The nanobody covered a surface of the DUF1579 domain-containing protein built from both strands and loops, where a group of aromatic side chains lay alongside a loop rich in charged and polar residues. Plausible as they may be, all the structures and binding effects described here were predicted, and none was measured.

Target: MKKLVFISLLALSSVSVFSQEHFKELNFLIGKWQGVESGVAGDGIGFRTYEYDLNDHYIFLKNQSSFPISEQKPIGEVHRNVGIFSYNSNTSAIVLREFHVEGFTNVYELDRKLSSSEKLVFITREIENNPGNWKARSTINKISGDEFIETFEIAFDGENYKPFLKNHWHRVR

Starting nanobody: QVQLVESGGGLVQAEGSLRLSCLVSGDVDGLVNVGWYRQAPGKQREFVARIGLFGKTYYADSVRGRFTISKDNSKKTLYLQMGSLQPEDTAVYYCRLDDYESYWGQGTQVTVSS

Numbering is sequential along each chain and follows no antibody scheme. Each variant was built on and compared with the template, the best design up to that point.

## Serine at 96

The CDR3 edit p.Arg96Ser was far inferior by the score. The arginine had lain against target Glu71 and formed a salt bridge with it, whereas the serine variant could not be placed reliably. A short, neutral side chain probably could not replace that pairing.

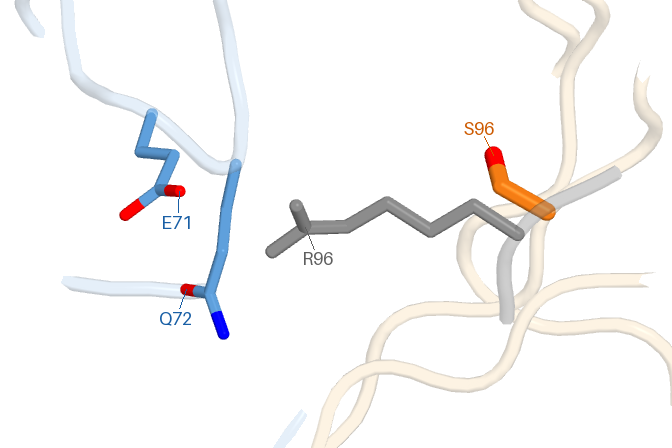
The site of p.Arg96Ser, with the old side chain in gray, the new in orange, and target Glu71 and Gln72 in blue. The close-ups each come from a single predicted structure, whose polar contacts are dashed; the text follows the consensus of the predictions, so the two can differ.

## Histidine at 98

With p.Asp98His in CDR3, the score was essentially unchanged, and the template stayed. Both side chains rested against target Gln72. Binder Phe54 gained contact with target Phe152 and binder Arg96 a hydrogen bond to the target's Glu71 backbone, while binder Tyr100 lost its bond to the target's Pro163 backbone, perhaps an even trade.

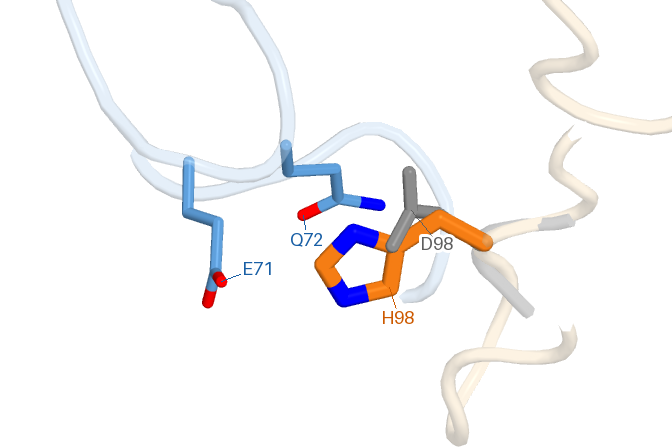
The edit p.Asp98His with target Glu71 and Gln72.

## Arginine at 56

By the model, p.Lys56Arg in CDR2 made the nanobody more likely to bind, and this variant became the template. Lysine had contacted only target Glu102. Arginine kept that contact, reached target Val101 and hydrogen-bonded to the backbone of target Val78. Its longer reach and additional hydrogen-bond donors probably explained the gain.

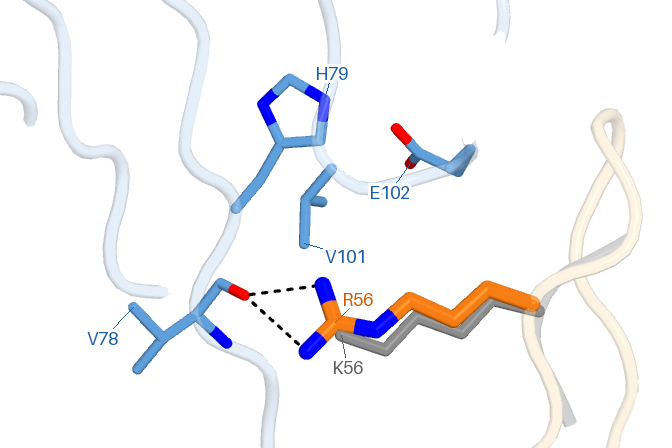
The edit p.Lys56Arg with target Val78, His79, Val101 and Glu102.

## Glycine at 50

The model rated p.Arg50Gly in CDR2 much less likely to bind. Despite lying against the like-charged target Lys73, the arginine had formed a salt bridge with target Glu77. Glycine left no dependable binding arrangement, suggesting that the bridge and packing outweighed any repulsion.

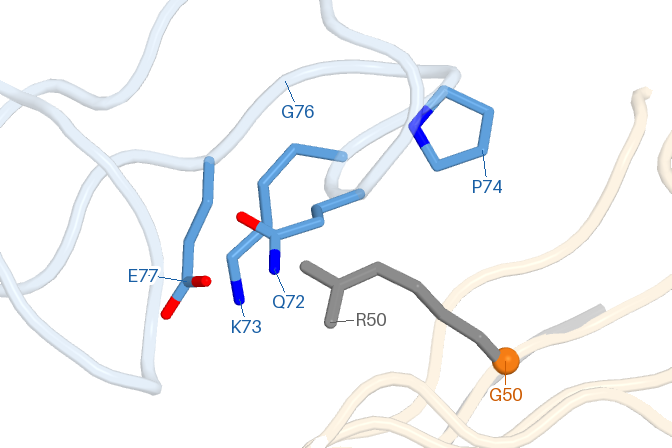
The edit p.Arg50Gly with target Lys73, Pro74 and Glu77.

## Valine at 59

The CDR2 edit p.Tyr59Val scored level with the template and was not kept. Either residue only grazed target Ile75, so there was apparently little to gain or lose.

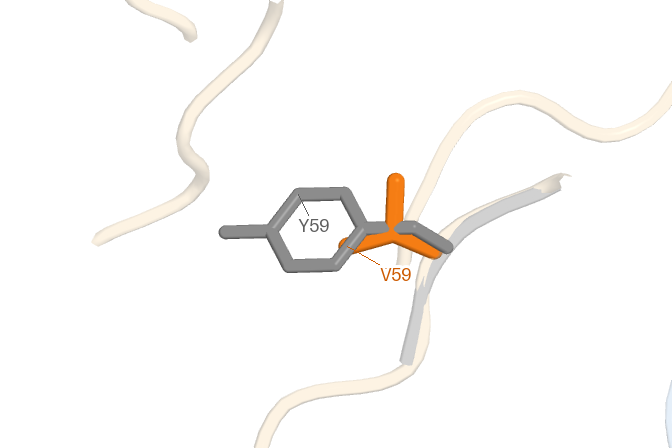
The edit p.Tyr59Val, with no target residue near enough to draw.

## Isoleucine at 30

In CDR1, p.Gly30Ile proved inferior by the score. Glycine had scarcely reached target Phe156, while isoleucine lay against both it and target Trp134. However, binder Asp29 lost its packing against target Phe156 and Lys162, so the bulky branch may have won its contacts by displacing a neighbour.

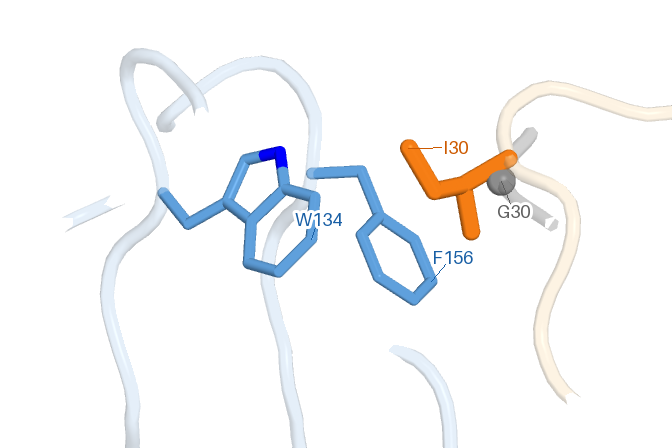
The edit p.Gly30Ile with target Trp134 and Phe156.

## Asparagine at 29

The model found p.Asp29Asn in CDR1 about as likely to bind as the template, which was retained. Asparagine still contacted target Phe156 and Lys162, with a hydrogen bond replacing the salt bridge to the lysine. Binder Val32 gained contact with target Phe156, and binder Tyr100 with target Pro163. The negative charge seemed dispensable.

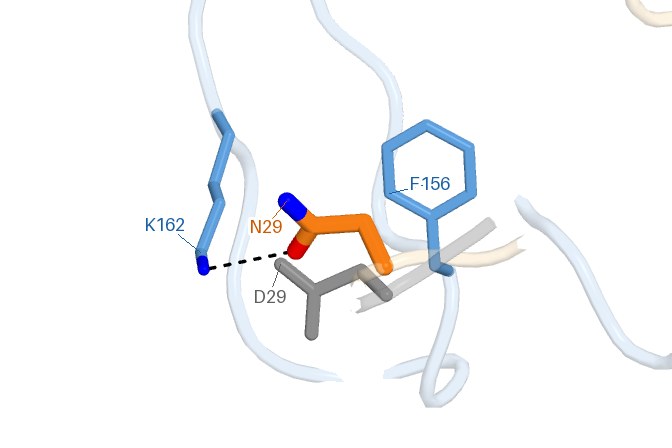
The edit p.Asp29Asn with target Phe156 and Lys162.

## Isoleucine at 32

The CDR1 edit p.Val32Ile was superior by the score and joined Arg56 in the template. Valine had sat against target Val40 and Phe164, and isoleucine added target Phe156. The extra carbon plausibly filled space beside the aromatic rings while preserving valine's branched shape.

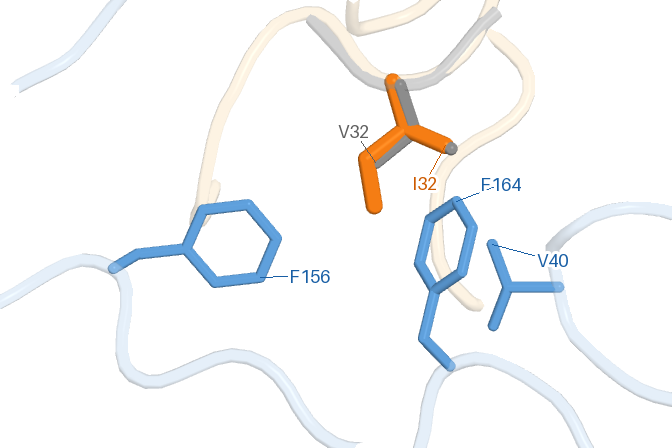
The edit p.Val32Ile with target Val40, Phe156 and Phe164.

## Asparagine at 99

The score hardly moved with p.Asp99Asn in CDR3, and the template stood. Acid and amide alike merely brushed target Val40, consistent with a peripheral position whose charge mattered little.

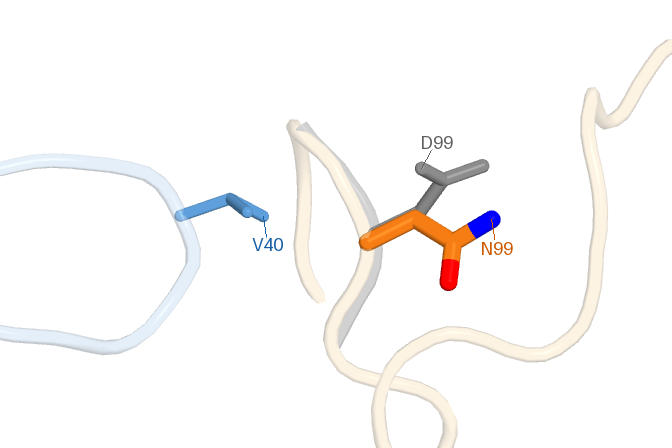
The edit p.Asp99Asn with target Val40.

## Methionine at 56

By the score, p.Arg56Met in CDR2 was far inferior. Methionine preserved the contacts with target Val101 and Glu102, but its side chain could not donate a hydrogen bond to the Val78 backbone. Binder Asn33 also lost its bond to the target's Gln72 backbone, and binder Arg50 its packing against target Lys73. Nonpolar contact alone appeared insufficient here.

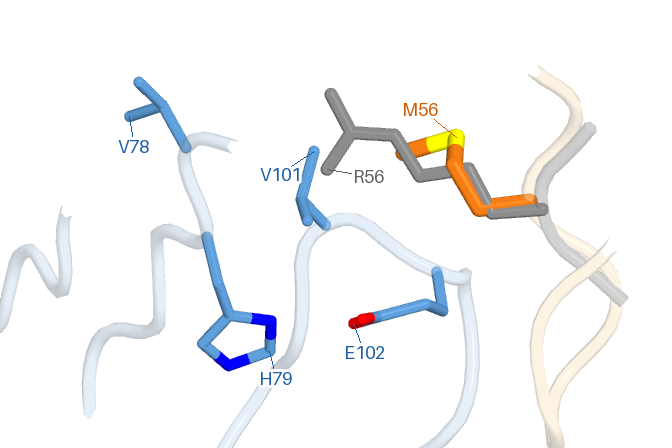
The edit p.Arg56Met with target Val78, His79, Val101 and Glu102.

## Tyrosine at 56

The p.Arg56Tyr variant was much less likely to bind, by the model. Where arginine had engaged target Val78, Val101 and Glu102, tyrosine gave no trustworthy placement of the nanobody. A rigid, neutral ring was presumably a poor substitute for a flexible chain with a charged tip.

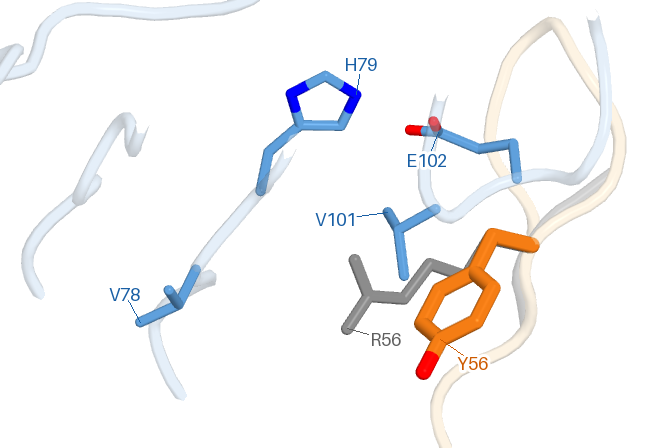
The edit p.Arg56Tyr with target Val78, His79, Val101 and Glu102.

## Asparagine at 53

The CDR2 edit p.Leu53Asn gave a greatly inferior variant by the score. Leucine had nestled against target Trp134, Phe156 and Phe164, and with asparagine the complex became uncertain. The two are similar in size, which points to a polar amide being ill suited to this hydrophobic patch.

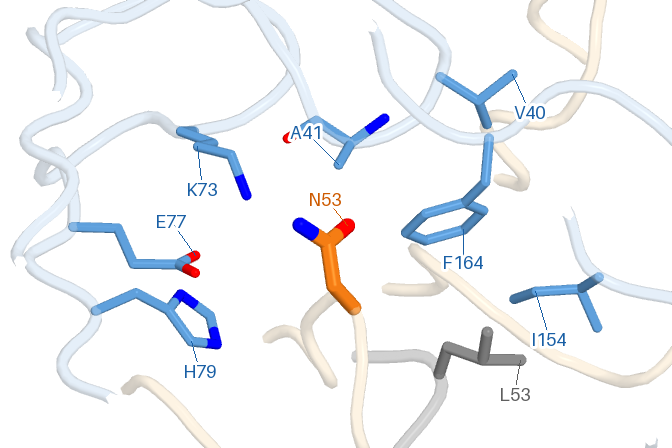
The p.Leu53Asn variant laid onto the template's pose, with target residues including Val40, His79, Ile154 and Phe164.

## Tyrosine at 96

Binding was far less likely, by the model, with p.Arg96Tyr in CDR3. The packing and salt bridge with target Glu71 gave way to a glancing contact with target Gln72, and binder framework residue Tyr37 lost its packing against target Pro74. Together with the serine result, this suggested that bulk could not replace the positive charge.

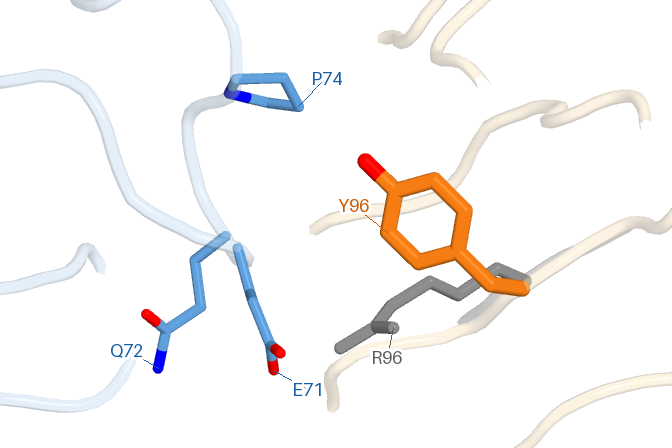
The edit p.Arg96Tyr with target Glu71, Gln72 and Pro74.

## Leucine at 98

The CDR3 edit p.Asp98Leu was comparable to the template by the score and was not adopted. Leucine added target Glu71 to the existing Gln72 contact, but binder Tyr37 no longer rested on target Pro74. These changes may have cancelled out.

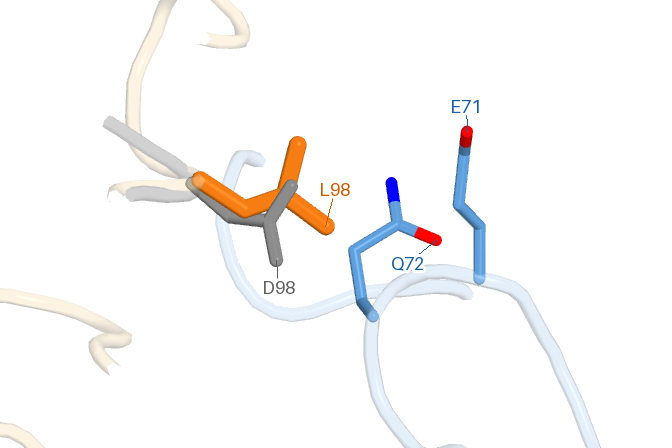
The edit p.Asp98Leu with target Glu71 and Gln72.

## Glutamate at 98

With p.Asp98Glu, the nanobody was less likely to bind, by the model. Glutamate met target Gln72 just as aspartate had, so the contacts did not explain why it fared worse when histidine and leucine were tolerated.

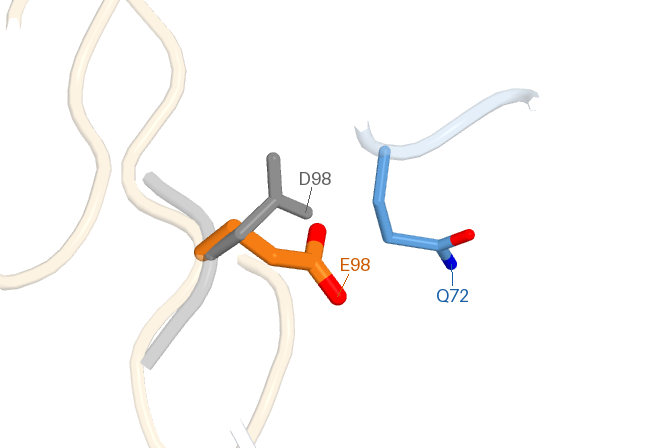
The edit p.Asp98Glu with target Gln72.

## Glutamine at 56

The CDR2 edit p.Arg56Gln came out far inferior by the score. Glutamine retained contact with target Glu102 but lost Val101 and the hydrogen bond to the Val78 backbone. Every neutral replacement tried had fared badly, and lysine had also trailed arginine, suggesting that both positive charge and the guanidinium group's geometry mattered.

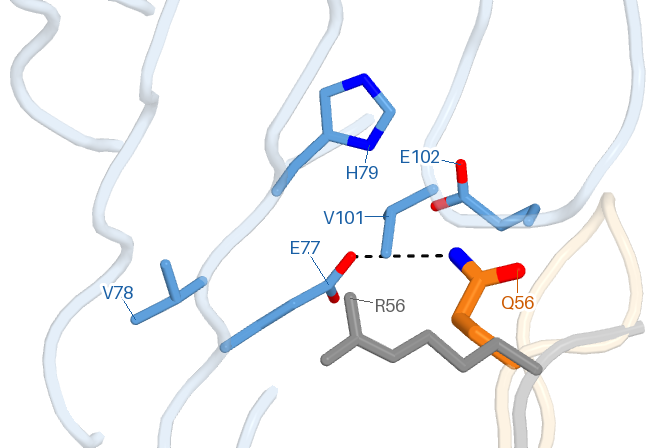
The edit p.Arg56Gln with target Glu77, Val78, His79, Val101 and Glu102.

## Alanine at 30 and asparagine at 99

The pair p.Gly30Ala/p.Asp99Asn, in CDR1 and CDR3, was superior by the score, and both edits entered the template. Glycine had made no consistent contact, whereas alanine lay against target Trp134 and Phe156. Binder position 99 still only skimmed target Val40. Because p.Asp99Asn alone had changed little, alanine was the likelier cause, although it was never tried singly. Binder Asp29 lost its packing against target Lys162 but kept the salt bridge and its Phe156 contact, so a methyl group may have crowded it less than isoleucine had.

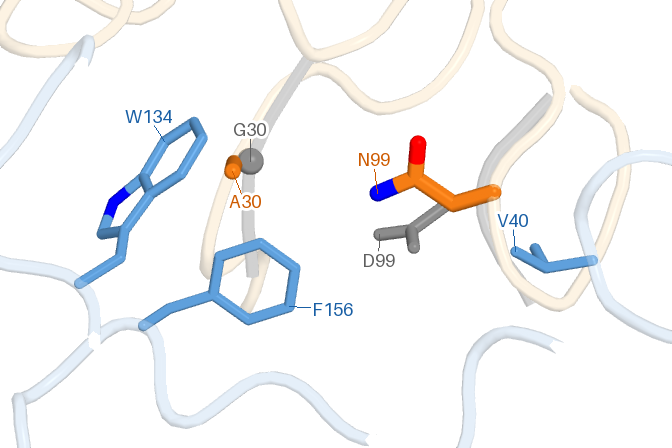
The edits p.Gly30Ala/p.Asp99Asn with target Val40, Trp134 and Phe156.

## Aspartate at 33

By the model, p.Asn33Asp in CDR1 left the likelihood of binding about the same, and it was not carried forward. Asparagine had hydrogen-bonded to the backbone of target Gln72. Aspartate also bonded to Gln72 and added a salt bridge with target Lys73, but binder Arg50 lost its packing against that lysine, possibly offsetting the gain.

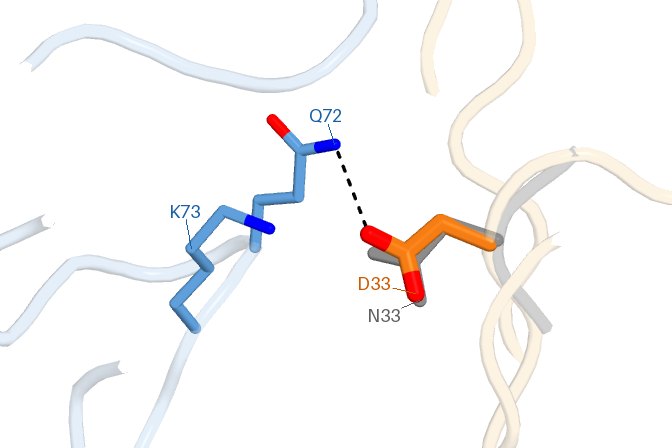
The edit p.Asn33Asp with target Gln72 and Lys73.

## The best design and what the target favored

The best design carried p.Gly30Ala/p.Val32Ile/p.Lys56Arg/p.Asp99Asn. It was far superior to the start by the score, and its interface was predicted with moderate confidence.

Final nanobody: QVQLVESGGGLVQAEGSLRLSCLVSGDVDALINVGWYRQAPGKQREFVARIGLFGRTYYADSVRGRFTISKDNSKKTLYLQMGSLQPEDTAVYYCRLDNYESYWGQGTQVTVSS

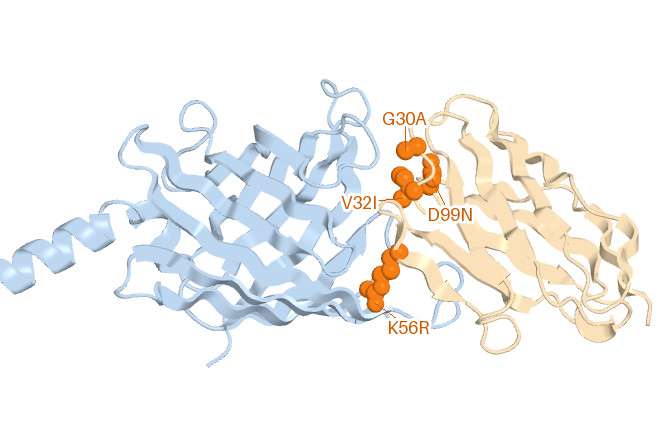
The final complex, with the target in pale blue, the binder in pale orange, and side chains that differ from the start as orange spheres.

On the aromatic patch of target Trp134, Phe156 and Phe164, the predictions favored closely fitted nonpolar binder side chains: leucine at 53, isoleucine at 32 and probably a small alanine at 30. On the polar surface they favored three binder arginines, with Arg50 paired to target Glu77, Arg96 paired to target Glu71, and Arg56 lying against target Glu102 while bonding to the Val78 backbone. Binder Tyr37, Phe47, Phe54, Tyr58 and Tyr100 also lined the interface, but were never varied.

Binder positions 29, 33, 59 and 99 tolerated the edits tried, and 98 accepted histidine or leucine. The predictions argued against replacing any of the three arginines, and against a polar residue at 53, a bulky branch at 30 or glutamate at 98. They favored added contacts mainly where the existing interface stayed largely intact.